# Design review: a minibinder against a Pseudomonadota host-attachment protein

The target was a protein from Pseudomonadota annotated as required for attachment to host cells; the sequence used may represent a single domain.

Target sequence: MLTNGSTWFLVADGRRARVLIEERRGANLEAPADLAMEISEDELYDAQDRPPRSFDRVGAGRHAMDKGRSLHEQEETNFLNRVAERIVDADKQRRFDHLVIAAPPRALGILREKLAAVQSRIRAETPKDLLDEPEPKLRERLQELLR

The site centred on a target helix and the nearby strand and loops. The binder was a helical miniprotein of 94 residues.

Starting binder sequence: SLELYYIMYYYLKALAEGEKEYLEELINYLEGEVKIVKNEEAKELIKKTINFLNKVDGSLSKEEFKKKIGEKRKEIEEIIEKVKEILKELEANQ

The two are predicted to dock like this:
Amino acid sequence: MLTNGSTWFLVADGRRARVLIEERRGANLEAPADLAMEISEDELYDAQDRPPRSFDRVGAGRHAMDKGRSLHEQEETNFLNRVAERIVDADKQRRFDHLVIAAPPRALGILREKLAAVQSRIRAETPKDLLDEPEPKLRERLQELLR
Amino acid sequence: SLELYYIMYYYLKALAEGEKEYLEELINYLEGEVKIVKNEEAKELIKKTINFLNKVDGSLSKEEFKKKIGEKRKEIEEIIEKVKEILKELEANQ
């Protein structure tokens, strides 16, 4: 059973993130729009539309990819890093006491690495994508993570 | 890097619980990682994990997948525990 204090429920995948907030034990969950995030052009490589045809086989080098990962995987990693930075900043501002994370396995793994600084705040985590759950069911599932 | 090991951990945990949809995702991720990872111990763990994952048929029904994973519980748990040990060691050195 969690102690008193505010709880932030981070619900994310590689392209979207939301935060639901329980300001105190038993309060209704609020979902501030300013904590909703989506993948954006900041995470995209190649803002130019097309590389030259003569470089098709070396496209990874043209797009500043440094590990041979697909472009989509790097874009999602960049997004999740931005999500994690928002959470770390909120912790520095003491905006929450407890953090619960729901995300599919790859996204959860990326987030957990970047959230090392707030690990003492993490109360529960589930490797599930809950972003498409209807609101009443989402609230139920999130509250089950606290039991 | 910790990222690799966290990703392996959460995928393997989900698979151990019968979430068969993540089998192909983990294989694809690890096949990419094995080509770029420089640490030999990490590369060997990735190869061992891929070998294990290839023993499980992803086309099985969810019920049959859970049964097959249950039959291989000791093997998957051994890999999970190795990943946890590495994470613990790396986190202690940060």
């Amino acid at each position: 059973m969690l102690t008193n204090g505010s709880t932030w429920f981070l619900v994310a995948d590689g392209r979207r993130a939301r935060v639901l907030i329980e300001e105190r034990r038993g309060a209704n969950l609020e979902a501030p729009a300013d904590l909703a995030m989506e993948i954006s052009e900041d995470e995209l490589y190649d803002a130019q539309d097309r590389p030259p045809r003569s470089f098709d086989r070396v496209g990874a080098g043209r797009h500043a990819m440094d590990k041979g990962r697909s472009l989509h995987e790097q874009e999602e990693t960049n997004f999740l890093n931005r999500v994690a930075e928002r959470i770390v900043d909120a912790d520095k501002q003491r905006r929450f006491d407890h953090l619960v994370i729901a995300a599919p396995p790859r996204a959860l793994g990326i987030l957990r690495e970047k959230l090392a600084a707030v690990q003492s705040r993490i109360r529960a985590e589930t490797p599930k994508d809950l972003l498409d759950e209807p609101e009443p069911k989402l609230r139920e599932r999130l509250q089950e993570l606290l039991r | 890097s910790l990222e690799l090991y966290y990703i392996m951990y959460y995928y393997l945990k989900a698979l151990a619980e019968g979430e068969k949809e993540y089998l192909e995702e983990l294989i694809n991720y690890l096949e990419g990682e094995v080509k770029i990872v420089k640490n030999e111990e990490a590369k060997e763990l990735i190869k061992k994990t891929i070998n294990f994952l290839n023993k499980v048929d992803g086309s099985l029904s969810k019920e049959e997948f859970k049964k097959k994973i249950g039959e291989k519980r000791k093997e998957i748990e051994e890999i999970i525990e190795k990943v946890k040990e590495i994470l613990k060691e790396l986190e202690a050195n940060q």

The target helix presented P105, L108, G109 and I110 among the charged residues R106, R112 and E113. Nearby lay target E125, in a strand, and P127 and K128, in a loop. The starting binder met this surface mainly with its first helix.

All structures were computed, and each reported effect rests on a prediction about the interface, with nothing measured. Each candidate was made from the template, meaning the best design at that point, and all mutations were in the binder.

## 1. Y22I and E91N

In terms of predicted binding, Y22I with E91N was a step backward from the template. Binder Y22, in helix 2, had rested against target P105, whereas isoleucine made no lasting contact. Position 91, in helix 4, only grazed target Q119 before and after. Aromatic rings stack well on proline, so losing that pairing was a plausible cause, although the mutations were not tested separately. Neither was kept.

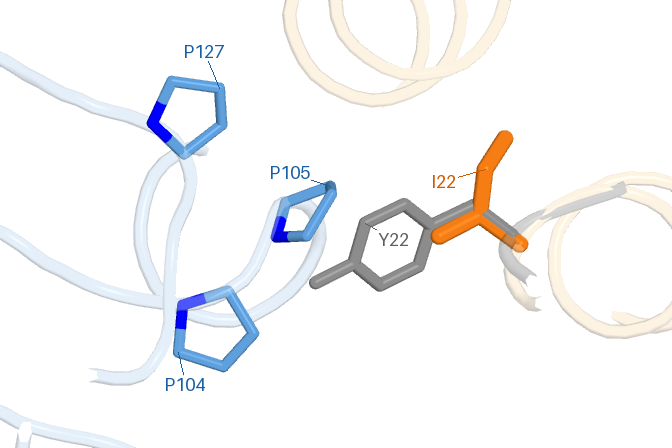
Y22I near target P104, P105 and P127, with the old side chain in gray, the new one in orange and target residues in blue. These views use one predicted model apiece and draw its polar contacts as dashes; a bond that most other predictions lack is treated as absent in the text.

## 2. I7Q and E81K

The candidate carrying I7Q and E81K was predicted to bind far more loosely than the template. Binder I7, in helix 1, had lain against target R106 and G109. Glutamine stayed against R106 and hydrogen-bonded to its backbone but gave up G109, while binder E3 lost contact with target I110. Position 81, in helix 4, had no consistent target contact with either side chain. These modest changes did not explain so large a drop, and the template stood.

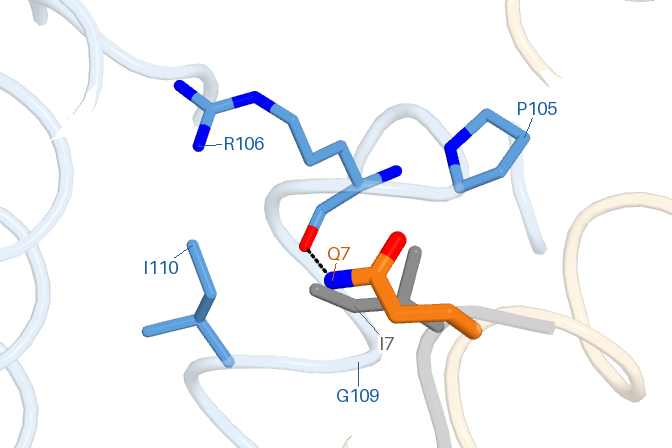
I7Q beside target P105, R106, G109 and I110.

## 3. Y10R and Y11E

With Y10R and Y11E, the modelled interaction suffered severely. In helix 1, binder Y10 had nestled against target P105, L108, G109, R112 and E125, hydrogen-bonding to the last two, and binder Y11 had covered target P105 and R106. The candidate could not be placed reliably on the target and was dropped. Exchanging two rings for flexible, charged chains probably removed much of the packing, and the new arginine may have repelled target R112.

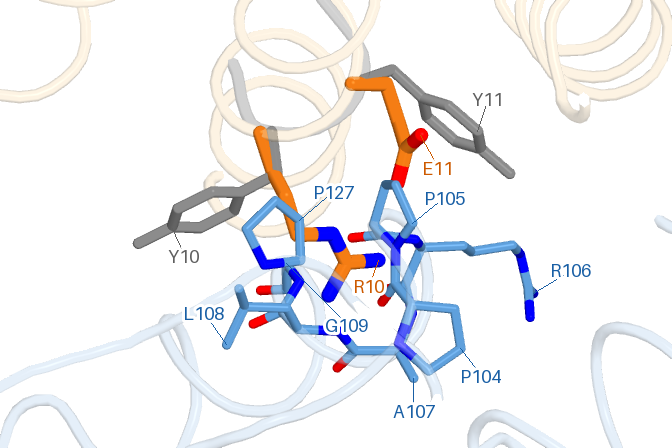
Y10R and Y11E laid onto the template's pose, facing target P105, R106, L108 and G109.

## 4. I7V and Y22N

Computed against the template, I7V with Y22N was negative for binding. Valine retained the contacts with target R106 and G109, and asparagine still met target P105. Binder E3 even gained a contact with target E113, and binder Y6 a hydrogen bond to target R112. The contacts therefore offered no clear explanation, though the smaller side chains may have filled the interface less well. Both mutations were discarded.

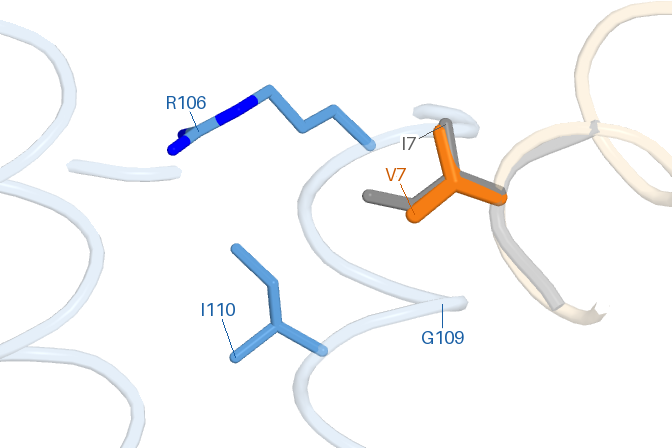
I7V next to target R106, G109 and I110.

## 5. Y6E and E33F

The model suggested that Y6E and E33F left affinity far lower than before. Binder Y6, in helix 1, had spanned target G109, R112 and E113, while binder E33, in helix 2, had formed a salt bridge with target R69. No dependable binding mode emerged, and the candidate was set aside. Glutamate at position 6 would replace a broad ring with a negative charge near target E113, and phenylalanine could not preserve the salt bridge; either might have mattered.

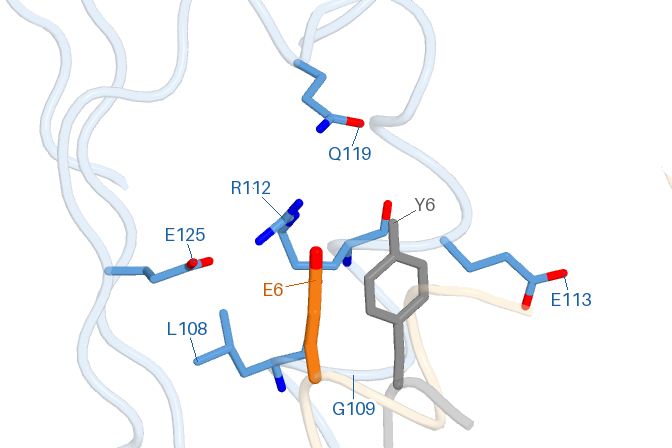
Y6E superimposed on the template's pose, near target G109, R112 and E113.

## 6. Y11I and E19D

Benchmarked against the template, Y11I with E19D ranked far lower for predicted binding. Binder Y11 had leaned on target P105 and R106, and binder E19, in a loop, had paired with target K128. The candidate's placement was uncertain, so its contacts could not be read. Branched isoleucine may have substituted poorly for a flat ring, and the shorter aspartate may have struggled to reach the lysine. The template was unchanged.

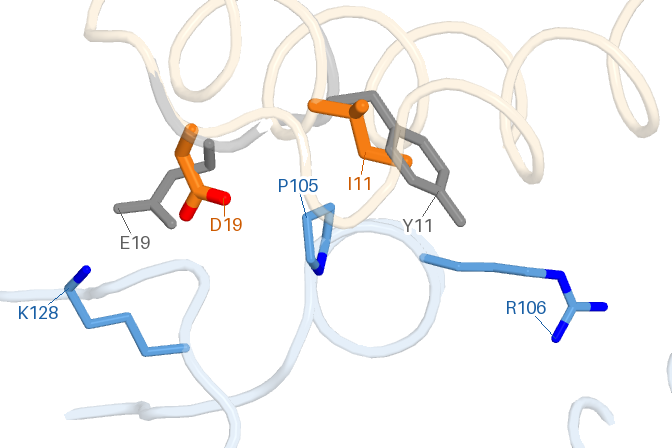
Y11I and E19D laid onto the template's pose, with target P105, R106 and K128.

## 7. Y11Q and Y22F

Y11Q with Y22F was a large step backward in predicted binding. Both binder tyrosines had touched target P105, with Y11 also reaching target R106, and without them the model settled on no trustworthy arrangement. Phenylalanine preserved the ring at position 22, which made the lost ring at position 11 the likelier, though unproven, cause. Neither mutation went forward.

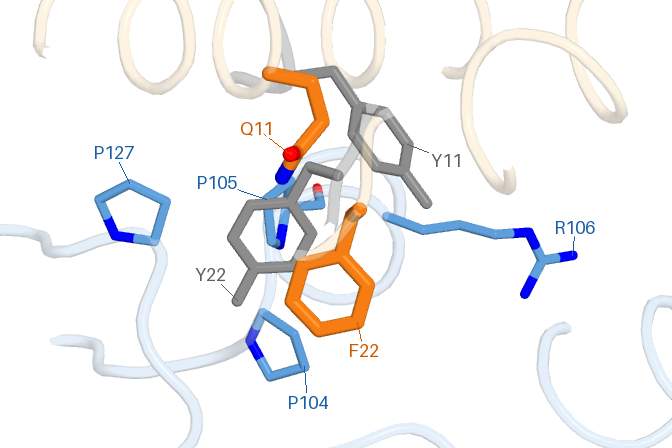
Y11Q and Y22F overlaid on the template's pose, around target P104, P105 and R106.

## 8. Y11D and I36E

The Y11D and I36E candidate was expected to bind much more weakly than the template. Its position on the target was unresolved, and it was rejected. Aspartate could in principle attract target R106, but offered little to replace the tyrosine's packing there and on target P105. Binder I36, in helix 2, had made no regular target contact, although a charge there might have disturbed the binder's own fold.

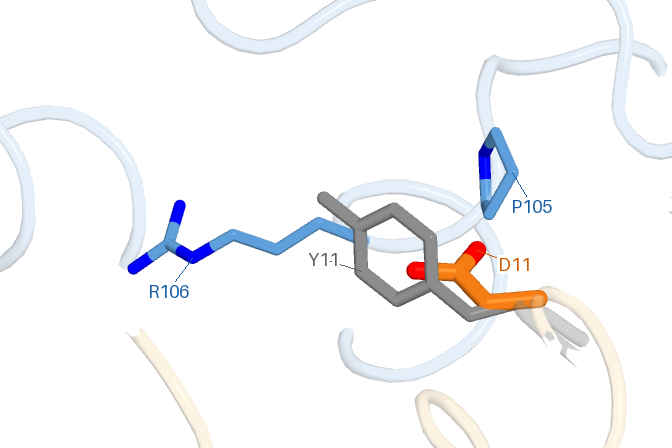
Y11D placed in the template's pose, beside target P105 and R106.

## 9. E3G and I7Q

With E3G and I7Q, the predicted interaction benefited greatly. Binder E3, in helix 1, had touched target I110 while sitting close to the like charge of target E113; glycine merely brushed E113. Binder Q7 again contacted target R106 and hydrogen-bonded to its backbone. Elsewhere, binder Y6 gained a hydrogen bond to target R112, and binder E91 gained a salt bridge to that arginine and packing against target Q119. Binder L2 lost its contact with target E113.

Because I7Q had also appeared in candidate 2, the contrast pointed to its partners: E3G helping, E81K hurting, or both. Relief of the repulsion from target E113 was a reasonable inference. This candidate became the template.

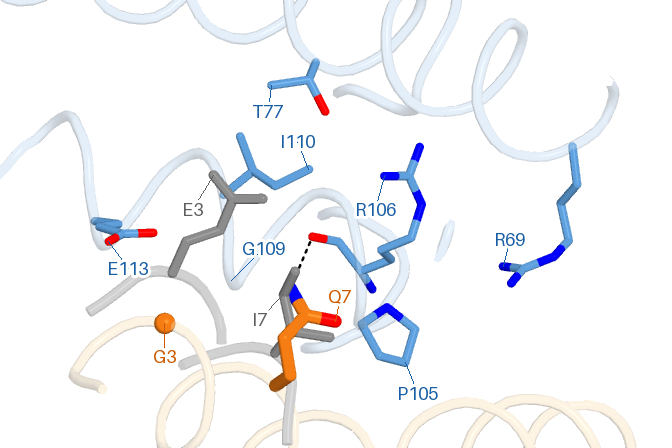
E3G and I7Q with target R106, G109, I110 and E113.

## 10. A14E and E17W

The computed outcome of A14E with E17W was strongly negative for binding. In helix 1 of the template, binder A14 had sat against target P127 and binder E17 had formed a salt bridge with target K128. The candidate yielded no reliable complex and was not retained. Glutamate may have been too large and polar beside the proline, while tryptophan removed the charge that had paired with the lysine.

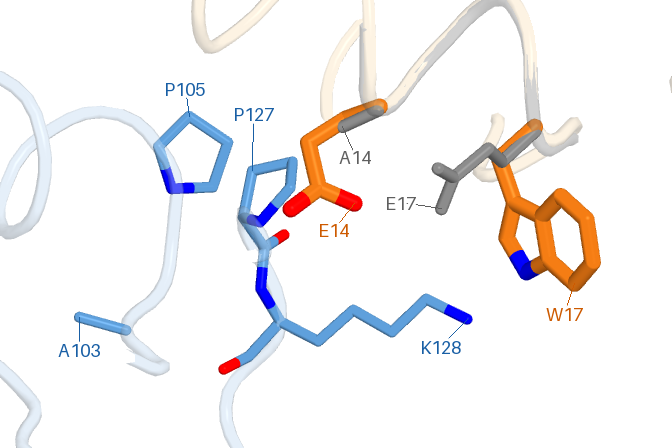
A14E and E17W laid onto the template's pose, near target P105, P127 and K128.

## 11. Y11D and Q94I

Y11D and Q94I left modelled affinity far below the template's. Binder Q94, the last residue, had had no stable target contact, whereas binder Y11 had packed against target P105 and R106. The binding geometry became uncertain, and the template stayed. A second large loss with Y11D, under a different partner, strengthened the suspicion that aspartate suited this position poorly.

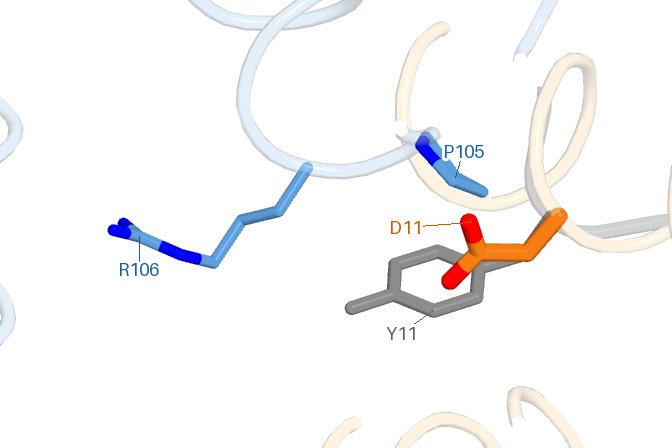
Y11D superimposed on the template's pose, opposite target P105 and R106.

## 12. Y11H and K13L

Set against the template, Y11H with K13L ranked higher for predicted binding. Histidine kept the tyrosine's contacts with target P105 and R106, consistent with a smaller flat ring being sufficient. Position 13, in helix 1, only skimmed target P127 as either lysine or leucine, and binder E25, in helix 2, gained a contact with target R106. The smaller ring may have made room for that contact, but the gain could not be assigned to one mutation. Both joined the template.

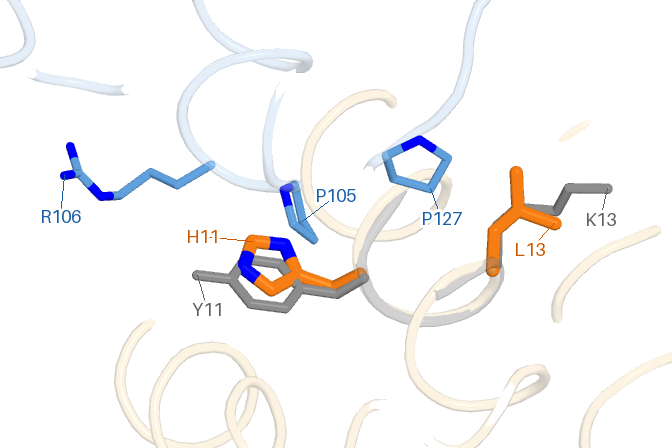
Y11H and K13L alongside target P105, R106 and P127.

## 13. Y10E and Y22K

For predicted binding, Y10E with Y22K was a major setback. Binder Y10 had bridged the target helix and target E125, and binder Y22 had by now lain against both target P104 and P105. The candidate found no convincing placement and was discarded. Glutamate would bring a like charge toward target E125, and lysine would offer the prolines no aromatic face.

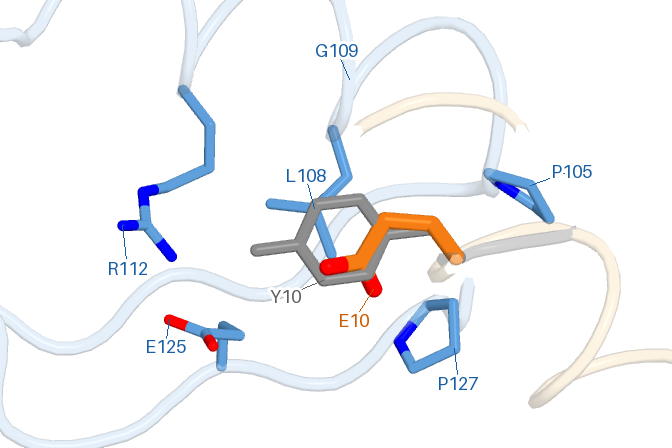
Y10E overlaid on the template's pose, among target P105, L108, R112 and E125.

## 14. Q7D and Y10I

The Q7D and Y10I candidate was predicted to be a far looser binder than the template. Its contacts could not be assigned with confidence. Aspartate lacked the amide with which binder Q7 had probably donated its hydrogen bond to the backbone of target R106. Isoleucine, though hydrophobic, could not reproduce the tyrosine's hydrogen bonds to target R112 and E125. Either loss may have contributed, and neither mutation was adopted.

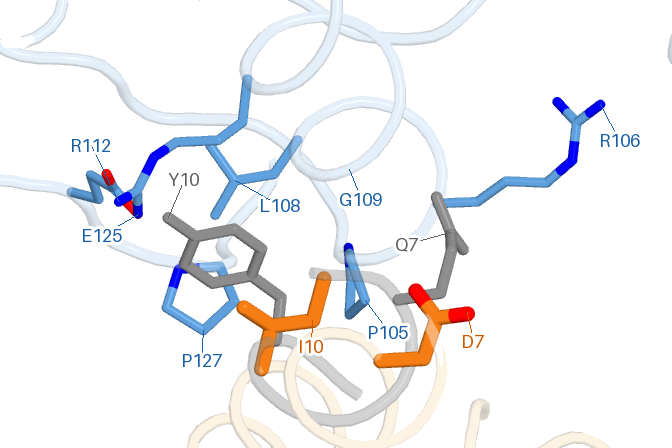
Q7D and Y10I with target P105, R106, R112 and E125.

## 15. Y6D and A14Q

With Y6D and A14Q, the computed interaction suffered heavily. Binder Y6 had covered target G109, R112 and E113 and hydrogen-bonded to R112, while binder A14 had lightly touched target P105 and P127. No credible pose resulted, and the template was retained. As in candidate 5, an acid replacing the ring near target E113 was a likely cause, though glutamine might also have crowded the prolines.

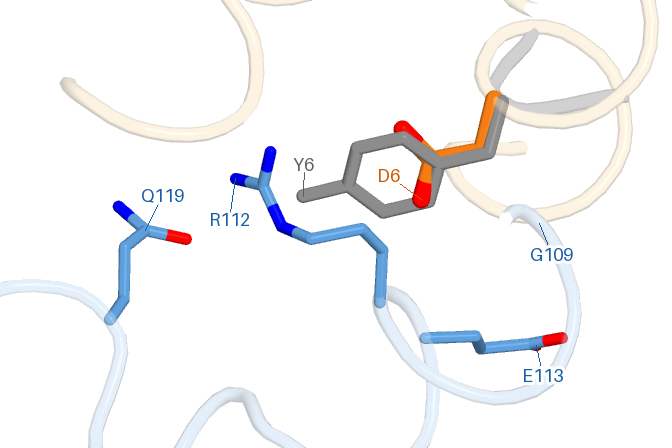
Y6D laid onto the template's pose, near target G109, R112, E113 and Q119.

## The final design

Candidate 12 was the best overall. It carried E3G, I7Q, Y11H and K13L, ranked far above the starting design for predicted binding, and had a confidently modelled interface.

Final binder sequence: SLGLYYQMYYHLLALAEGEKEYLEELINYLEGEVKIVKNEEAKELIKKTINFLNKVDGSLSKEEFKKKIGEKRKEIEEIIEKVKEILKELEANQ

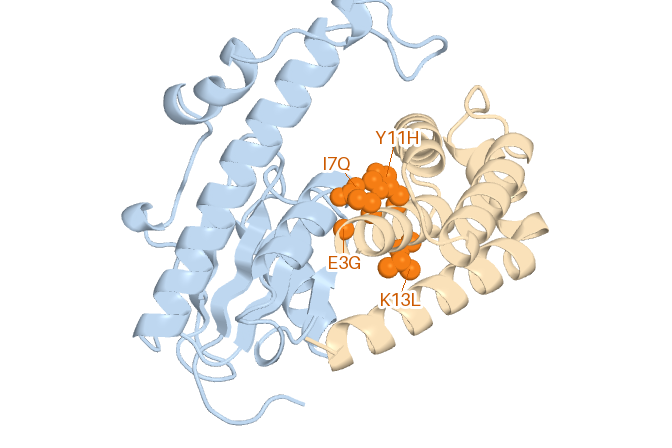
The final complex, with the target in pale blue, the binder in pale orange and side chains that differ from the start as orange spheres.

## What this target wants from a binder

The predictions favored a helix presenting flat rings to the target surface from P105 to E113. Binder Y6 and Y10 both lay over target G109, where the absence of a side chain presumably left room, and both hydrogen-bonded to target R112, with Y10 also reaching target E125. Binder position 11 did best with histidine or tyrosine against target P105 and R106, and position 22 with tyrosine against target P104 and P105.

Around that core, the favored design combined an uncharged glycine at position 3 with glutamine at position 7, bonded to the backbone of target R106. Its interface glutamates faced basic target residues: E17 met K128, E25 met R106 and E91 met R112.

The predictions argued against removing the rings at binder positions 6, 10, 11 and 22, placing acids near target E113 or E125, and putting larger polar side chains at binder position 14. Every candidate carried two mutations, so these single-position preferences remained inferences.